# Mutations of a minibinder against a Kitasatospora DUF6924 protein

Target, a DUF6924 domain-containing protein from Kitasatospora (possibly a single domain of it): MVRADFADPAAWRRLCEVMATPTGEGFLPVVVPVDDPAFDGLTVTDLTPRLPPHYSHPLLVVADRSTLADPELPLLAAYLRDPATPTVRVAAAALWSIENNLSIANLDFVDFVRSAGPDGVFRGF

Starting minibinder, 94 residues: SKKHMPFNRKRLQKFFEDNRLDIIEFLKEKREEVEDEEAQELLDEIVELLEQDDPENYDEIFDKVEQAGAILLGDTPDSGILLVFQIYNWIVNR

Predicted structure:
């Protein structure tokens, strides 16, 4: 989970707290917060070539200005194995569903794109 | 919620095969936490089938996972996949 906006440190801390809080059923997303000021204002396209050479996970998650300005903290999720696949906004509380389903291979990334609400935000099934 | 997550048996079989021994360990521990006798029996049967290490067992394994999920997590269409999420979260957080 890459921080791409540094204007609101309190919103970033709230996002990290949400990521560390299990659901009522005990589910968490497996994510590593990346808090490097060098990534300020960078897009998915900018970040992809900067990933570690051994980074093998299909999911890139970006906390940009739109993420940190909204109470639902809608993260930008990208599928790295097919750049033609559209990105999706995901409410921070629903990221566990995307990460868990992709990691066990139960669903494809496009299933979350299709399940986003009318505003383009995936909030769960 | 009217939307249901699929239980993708072919794809989930690979997850179970790749993590077979860890899943057996989880189910044995879960069995000790569960008070429902029918759920205990289902977990024991899943363990027995996994211990055989036979790809042909997975339809029966997943039938029992869905039944155990319905008892343990509520009788909903998603209860089986929710039990698989509990397995995944246990594996990655231990």
């Amino acid at each position: 989970m890459v921080r791409a906006d540094f204007a609101d440190p309190a919103a970033w801390r709230r996002l990290c707290e949400v990521m560390a809080t299990p659901t009522g059923e005990g589910f968490l997303p497996v994510v590593v917060p990346v808090d490097d000021p060098a990534f300020d204002g960078l897009t998915v396209t900018d970040l992809t070539p900067r990933l570690p050479p051994h980074y093998s996970h299909p999911l890139l998650v970006v906390a940009d200005r739109s993420t940190l300005a909204d109470p639902e903290l809608p993260l930008l999720a990208a599928y790295l194995r097919d750049p033609a696949t559209p990105t999706v906004r995901v409410a921070a509380a629903a990221l566990w569903s995307i990460e868990n389903n992709l990691s066990i291979a139960n669903l494809d990334f496009v299933d979350f794109v299709r399940s986003a609400g009318p505003d383009g935000v995936f909030r769960g099934f | 919620s009217k939307k249901h997550m699929p239980f993708n048996r072919k794809r989930l079989q690979k997850f179970f095969e790749d993590n077979r021994l860890d899943i057996i360990e989880f189910l044995k521990e879960k069995r000790e936490e569960v008070e429902d006798e029918e759920a205990q029996e289902l977990l024991d049967e899943i363990v027995e089938l996994l211990e055989q290490d036979d790809p042909e067992n997975y339809d029966e394994i997943f039938d029992k996972v869905e039944q155990a999920g319905a008892i343990l997590l509520g009788d909903t269409p998603d209860s089986g996949i929710l039990l698989v999420f509990q397995i995944y979260n246990w594996i990655v957080n231990r």

The target site comprised a helical stretch from Trp96 to Ile104, the adjoining loop from Ala105 to Asp108, a loop from Glu25 to Val30, and Phe125. The binder met it with its N-terminal loop and helices 1 and 4. All structures and binding effects described here came from computational prediction, not from laboratory measurement. Each trial was compared with the parent sequence, the best design up to that point.

## Phenylalanine 15 to methionine

Predicted binding was weaker with phenylalanine 15 to methionine, in helix 1. Both side chains rested against target Ile104, so the contacts alone did not explain the loss. A flexible chain may have supported this hydrophobic patch less well than a rigid ring.

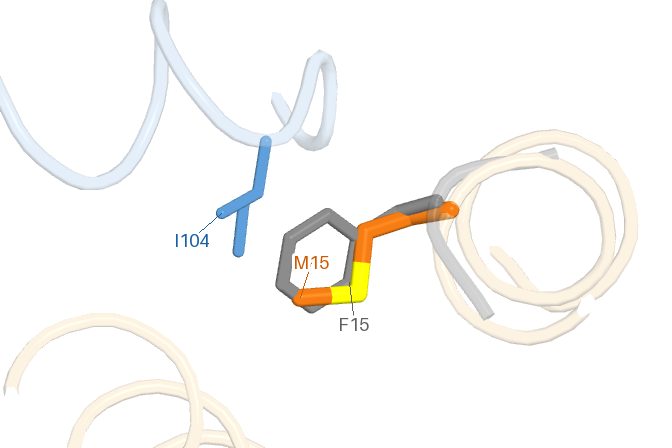
Phenylalanine 15 to methionine beside target Ile104, with the old side chain gray, the new one orange and target residues blue. Only one of the repeated predictions is pictured each time, with dashes for its possible hydrogen bonds; some don't hold up in repeat predictions, and the text doesn't count them.

## Leucine 72 to valine and leucine 73 to phenylalanine

Leucine 72 to valine and leucine 73 to phenylalanine, in helix 3, together increased predicted affinity. Neither leucine had made a lasting contact with the target, nor did Val72, but Phe73 just reached target Glu25. The larger ring may have extended the interface, although the mutations were not tested separately. Both entered the parent sequence.

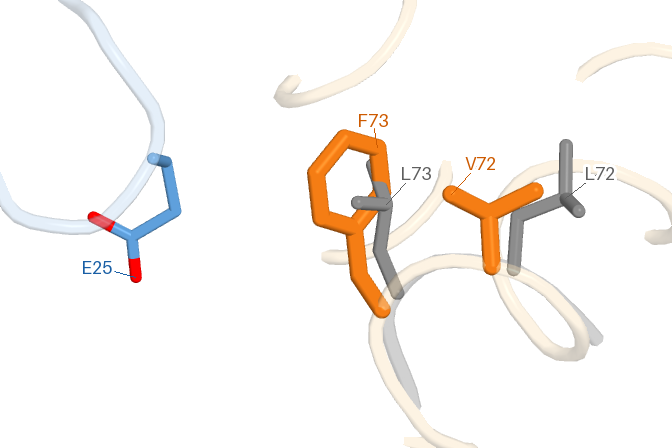
Leucine 72 to valine and leucine 73 to phenylalanine, with target Glu25.

## Lysine 3 to isoleucine, leucine 12 to methionine and leucine 82 to threonine

Combining lysine 3 to isoleucine, leucine 12 to methionine and leucine 82 to threonine gave a poorer predicted binder. In the N-terminal loop, Lys3 had grazed target Arg114, Ser115 and Phe125, whereas Ile3 grazed only Phe125. Met12 in helix 1 kept the packing against target Ile104 and Asn106, and Thr82 in helix 4 stayed against target Phe27. These small differences did not identify a cause.

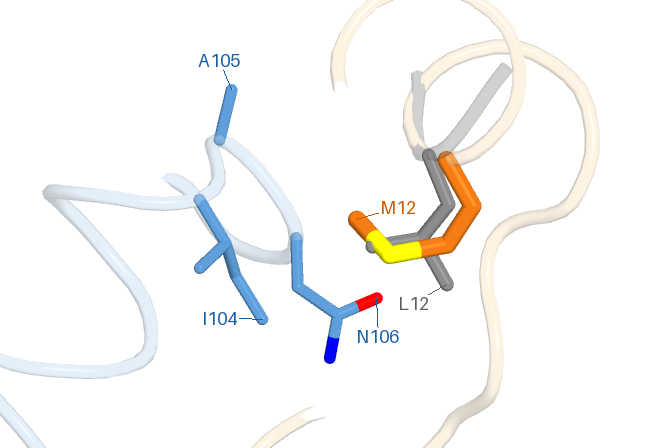
Leucine 12 to methionine, with target Ile104, Ala105 and Asn106.

## Arginine 11 to glutamate and phenylalanine 15 to glycine

Predicted affinity fell sharply with arginine 11 to glutamate and phenylalanine 15 to glycine, both in helix 1. The variant could not be placed reliably on the target. Arg11 had lain against target Ala105 and formed a salt bridge with Asp108, which glutamate would be expected to repel. Glycine removed the ring covering target Ile104 and also tends to destabilize helices.

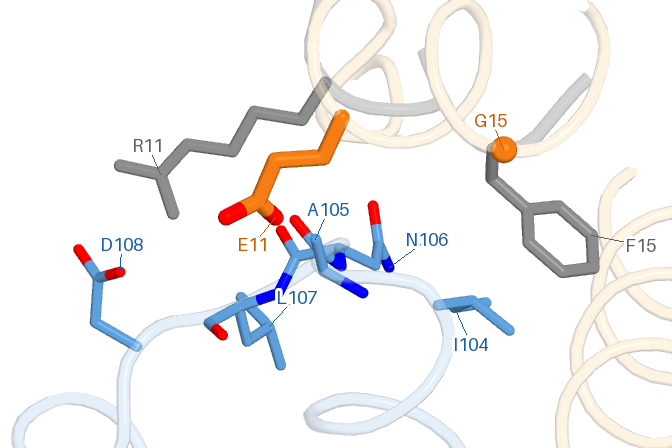
Arginine 11 to glutamate and phenylalanine 15 to glycine, overlaid on the parent pose beside target Ile104 to Asp108.

## Proline 6 to arginine and isoleucine 81 to phenylalanine

Proline 6 to arginine with isoleucine 81 to phenylalanine was predicted to be very harmful. Pro6, in the N-terminal loop, had packed against target Leu107 and hydrogen-bonded through its backbone to Asn106, while Arg6 only brushed Asn106. In helix 4, Phe81 pressed more closely on Asn106 than Ile81 had. Binder Met5 also reached target Leu107, and binder Gln86 bonded to the backbone of target Glu25. These gains may have been outweighed by losing the proline, which restricts loop flexibility.

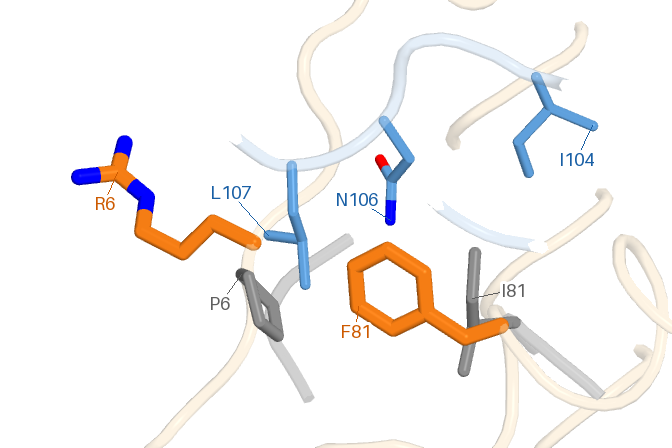
Proline 6 to arginine and isoleucine 81 to phenylalanine, with target Ile104, Asn106 and Leu107.

## Arginine 11 to isoleucine, isoleucine 81 to phenylalanine and valine 84 to tyrosine

Arginine 11 to isoleucine, isoleucine 81 to phenylalanine and valine 84 to tyrosine were together expected to reduce affinity greatly. No dependable binding arrangement emerged. Isoleucine could not replace the salt bridge to target Asp108. In helix 4, Ile81 and Val84 had sat at the edge of target Ile104, where aromatic rings may have been too bulky.

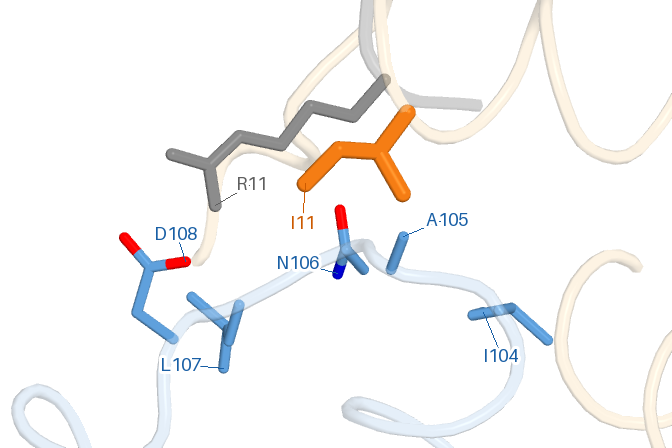
Arginine 11 to isoleucine, overlaid on the parent pose beside target Ile104 to Asp108.

## Phenylalanine 15 to leucine

Phenylalanine 15 to leucine made predicted binding much weaker. Leu15 still lay against target Ile104. Elsewhere, binder Asn8 stopped packing against target Asn106, and binder Gln86 gained a hydrogen bond to the backbone of target Glu25. Together with the methionine result, this suggested that hydrophobicity alone was insufficient at position 15.

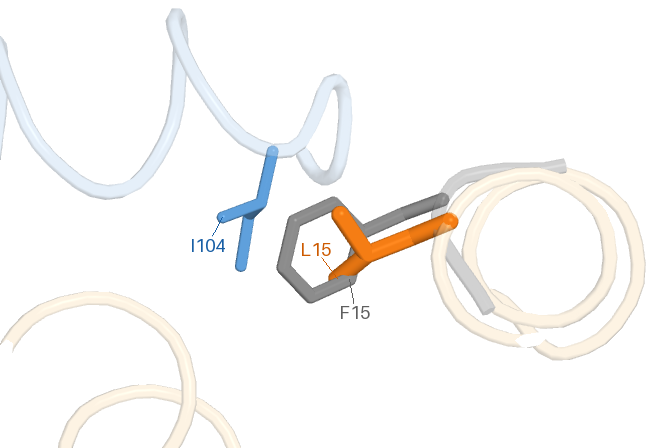
Phenylalanine 15 to leucine, with target Ile104.

## Phenylalanine 15 to serine

A far poorer predicted binder resulted from phenylalanine 15 to serine. Its position on the target was uncertain. Small, polar serine was probably unable to cover target Ile104 as the ring had.

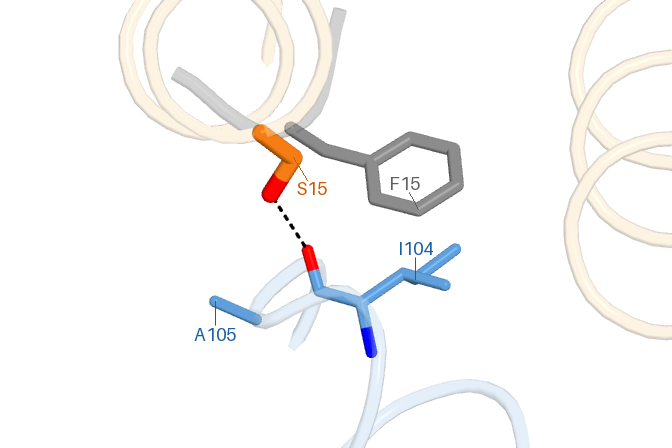
Phenylalanine 15 to serine, with target Ile104 and Ala105.

## Tyrosine 88 to glutamate

Predicted affinity decreased steeply with tyrosine 88 to glutamate, in helix 4. Tyr88 had packed against target Val30, Glu99, Asn100, Ser103 and Ile104, and hydrogen-bonded to Glu99 and Ser103. Glu88 kept only the Ser103 bond and the Ile104 packing. Binder Asn89 lost target Phe27 and Leu28, and binder Val92 lost Val30, although binder Leu82 reached target Trp96. Loss of the ring probably loosened this region, and the negative charge near Glu99 may have added to the cost.

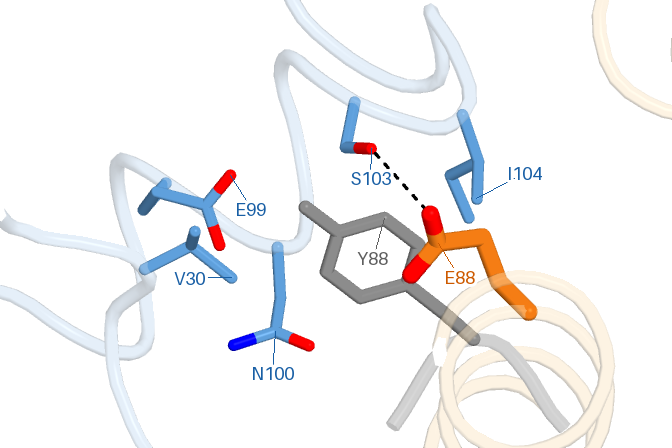
Tyrosine 88 to glutamate, with target Val30, Glu99, Asn100, Ser103 and Ile104.

## Asparagine 8 to leucine

Asparagine 8 to leucine, in the N-terminal loop, was expected to reduce affinity. Asn8 had nestled against target Asn106 and hydrogen-bonded to it through its backbone, whereas Leu8 made only marginal contact. Because leucine has the same backbone groups, the asparagine side chain probably helped position the loop.

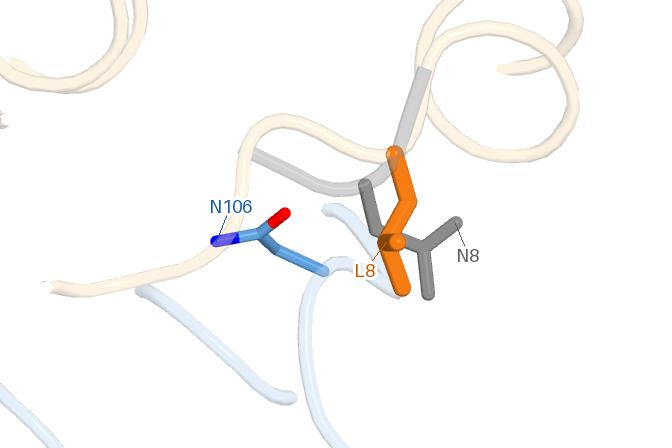
Asparagine 8 to leucine, with target Asn106.

## Phenylalanine 7 to glutamate

Predicted binding was far weaker with phenylalanine 7 to glutamate. Phe7 had only skimmed target Asn106, and Glu7 made no persistent contact, yet the binder shifted. Its Met5 left target Phe125, its Pro6 lost Asn106 and Leu107, and its Arg11 approached the like-charged target Arg81. New packing of binder Asn8 on target Ala105 and binder Ile81 on target Ile104 did not compensate. Phe7 may have held the N-terminal loop in shape.

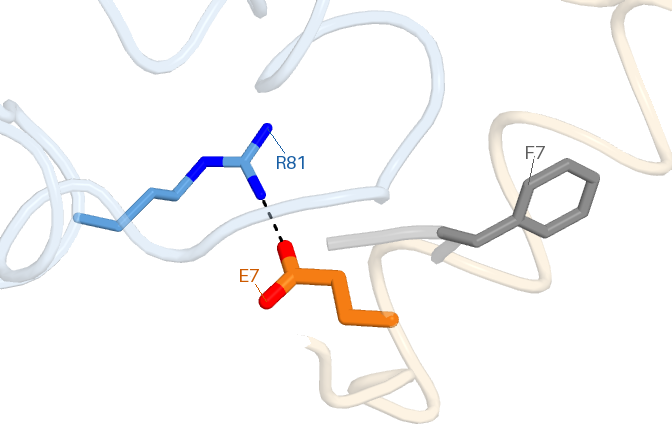
Phenylalanine 7 to glutamate, with target Arg81 and the old binder overlaid on the new pose.

## Methionine 5 to lysine, tyrosine 88 to asparagine and asparagine 89 to serine

The combination of methionine 5 to lysine, tyrosine 88 to asparagine and asparagine 89 to serine was predicted to be severely harmful. Lys5 lost the loop methionine's contact with target Phe125, and Asn88 retained only Ser103 and Ile104. Ser89 gave up the asparagine's packing on target Phe27 and its hydrogen bonds to Asn100 and the Leu28 backbone, probably being too short. Binder Arg11 and Val92 also lost packing, while binder Pro6 and Leu82 reached target Phe125 and Trp96, respectively.

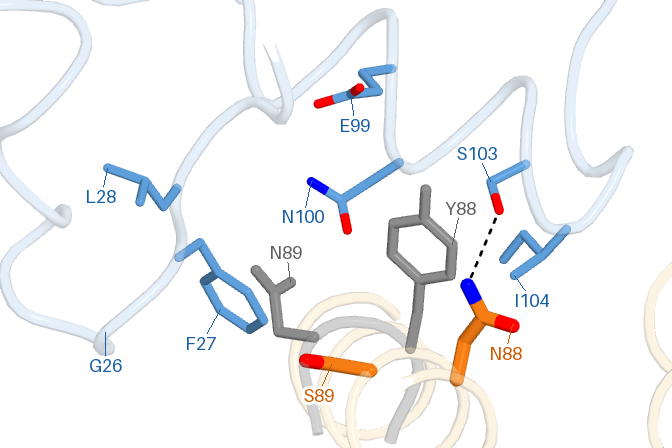
Tyrosine 88 to asparagine and asparagine 89 to serine, with target Gly26 to Leu28, Glu99, Asn100, Ser103 and Ile104.

## Phenylalanine 85 to isoleucine

Predicted binding was stronger with phenylalanine 85 to isoleucine, in helix 4. Ile85 kept the packing against target Phe27, Trp96 and Asn100 but gave up Asn101 and Ile104. Meanwhile, binder Met5 reached target Trp96, and binder Asn8 gained a hydrogen bond to the backbone of target Asn106. The smaller hydrophobic side chain may have let the N-terminal loop settle closer. This mutation joined the parent sequence.

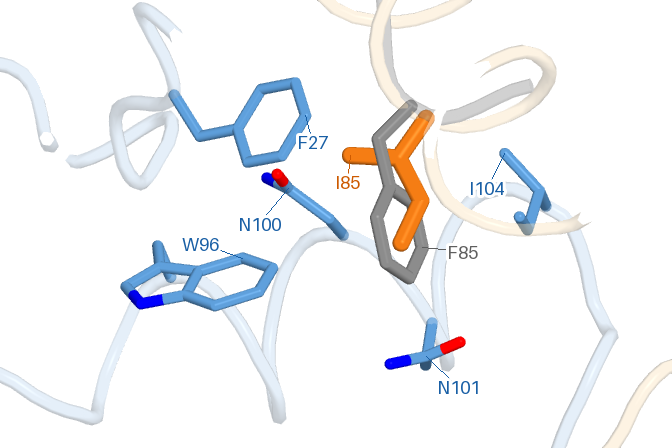
Phenylalanine 85 to isoleucine, with target Phe27, Trp96, Asn100, Asn101 and Ile104.

## Tyrosine 88 to threonine and asparagine 89 to serine

Tyrosine 88 to threonine with asparagine 89 to serine greatly decreased predicted affinity. No trustworthy complex was obtained. Although both new residues carry hydroxyl groups, they were probably too short to reproduce the parent's hydrogen bonds to target Leu28, Glu99 and Asn100.

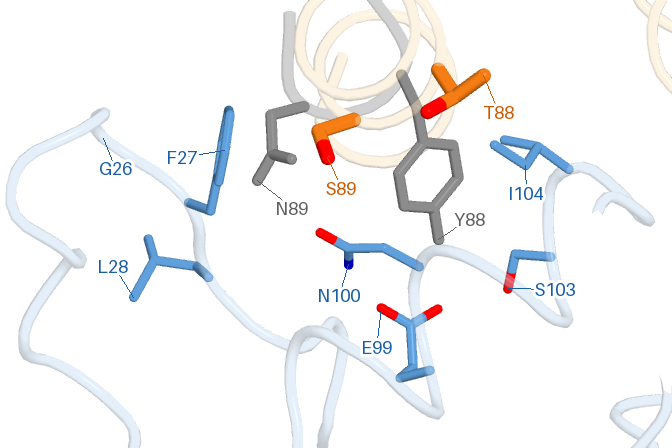
Tyrosine 88 to threonine and asparagine 89 to serine, overlaid on the parent pose beside target Gly26 to Leu28, Glu99, Asn100, Ser103 and Ile104.

## Leucine 21 to glutamate

Leucine 21 to glutamate, in helix 1, was predicted to be harmless. Neither residue engaged the target consistently, which probably explained why the charge was tolerated. The parent sequence kept leucine.

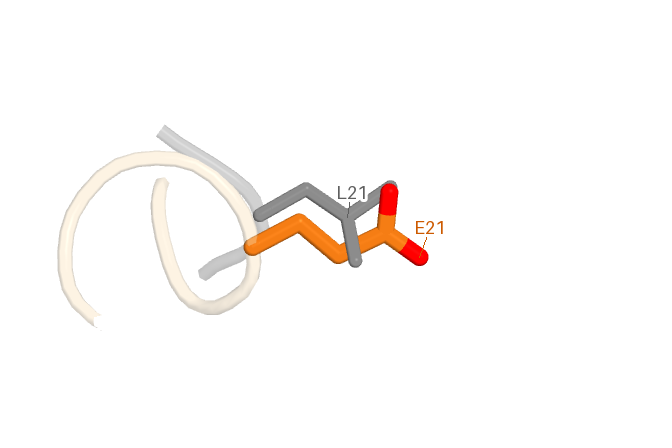
Leucine 21 to glutamate, with no target residue near enough to be drawn.

## Valine 84 to isoleucine and tyrosine 88 to aspartate

Valine 84 to isoleucine with tyrosine 88 to aspartate produced a much poorer predicted binder. Ile84 brushed target Ile104 as valine had, while Asp88 retained only the Ser103 bond and Ile104 packing. Binder Asn89 lost target Phe27 and Leu28, and binder Met5 lost Trp96. The resemblance to the glutamate trial pointed to the missing tyrosine as the likelier cause.

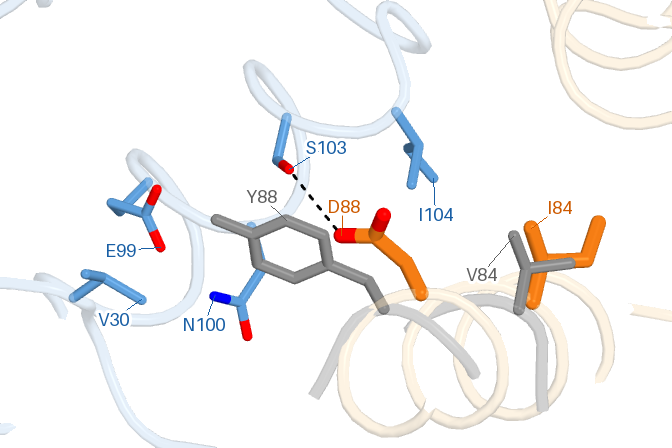
Valine 84 to isoleucine and tyrosine 88 to aspartate, with target Val30, Glu99, Asn100, Ser103 and Ile104.

## Phenylalanine 15 to tyrosine

Predicted affinity was essentially unchanged by phenylalanine 15 to tyrosine. The ring still covered target Ile104, and binder Ile81 moved against target Asn106. This supported a preference for an aromatic residue, with no evident benefit from the hydroxyl. The parent sequence kept phenylalanine.

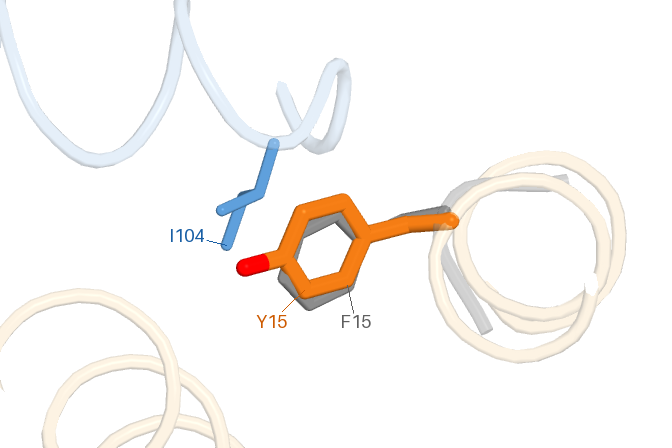
Phenylalanine 15 to tyrosine, with target Ile104.

## Phenylalanine 15 to tryptophan, leucine 82 to glutamine and isoleucine 91 to leucine

Phenylalanine 15 to tryptophan, leucine 82 to glutamine and isoleucine 91 to leucine were jointly expected to enhance affinity. Trp15 remained against target Ile104, Gln82 remained against target Phe27, and position 91 in helix 4 still had no regular target contact. The larger ring was consistent with the aromatic preference at position 15, but the unchanged contacts could not assign the gain to any one mutation. All three were carried forward.

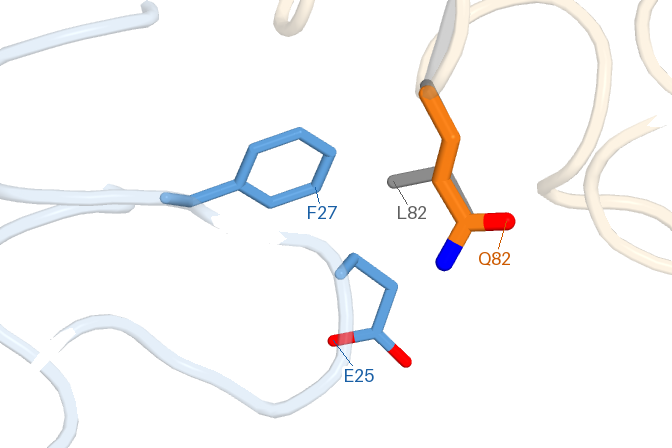
Leucine 82 to glutamine, with target Glu25 and Phe27.

## Final design and the preferences of the target

The best design carried Trp15, Val72, Phe73, Gln82, Ile85 and Leu91. Its predicted binding was far stronger than that of the starting design, and its interface was modelled with confidence.

Final sequence: SKKHMPFNRKRLQKWFEDNRLDIIEFLKEKREEVEDEEAQELLDEIVELLEQDDPENYDEIFDKVEQAGAIVFGDTPDSGIQLVIQIYNWLVNR

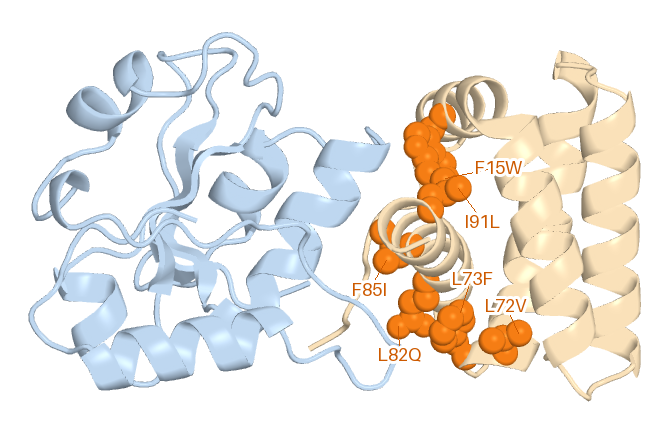
The final complex, with the target pale blue, the binder pale orange and side chains that differ from the start as orange spheres.

In helix 4, the predictions favored Tyr88, whose ring and hydroxyl spanned target Val30, Glu99, Asn100, Ser103 and Ile104. Beside it, Asn89 bonded to target Leu28 and Asn100, and Val92 covered Val30. Isoleucine was preferred to phenylalanine at position 85, against target Phe27 and Trp96. Binder Phe73 and Gln82 also lay against Phe27 in the final design, although their individual contributions were unresolved.

In helix 1, the predictions favored an aromatic residue at position 15 over target Ile104, with Leu12 alongside and Arg11 paired with target Asp108. The favored N-terminal loop kept Met5 against target Trp96 and Phe125, Pro6 and Asn8 bonded to target Asn106, and Phe7 as a probable support.

The predictions argued against non-aromatic residues at position 15, smaller polar or acidic residues at 88, glutamate at 7 and leucine at 8. Replacing Met5, Pro6, Arg11 or Asn89, or placing rings at 81 and 84, also accompanied large predicted losses, although these mutations were tested only in combination.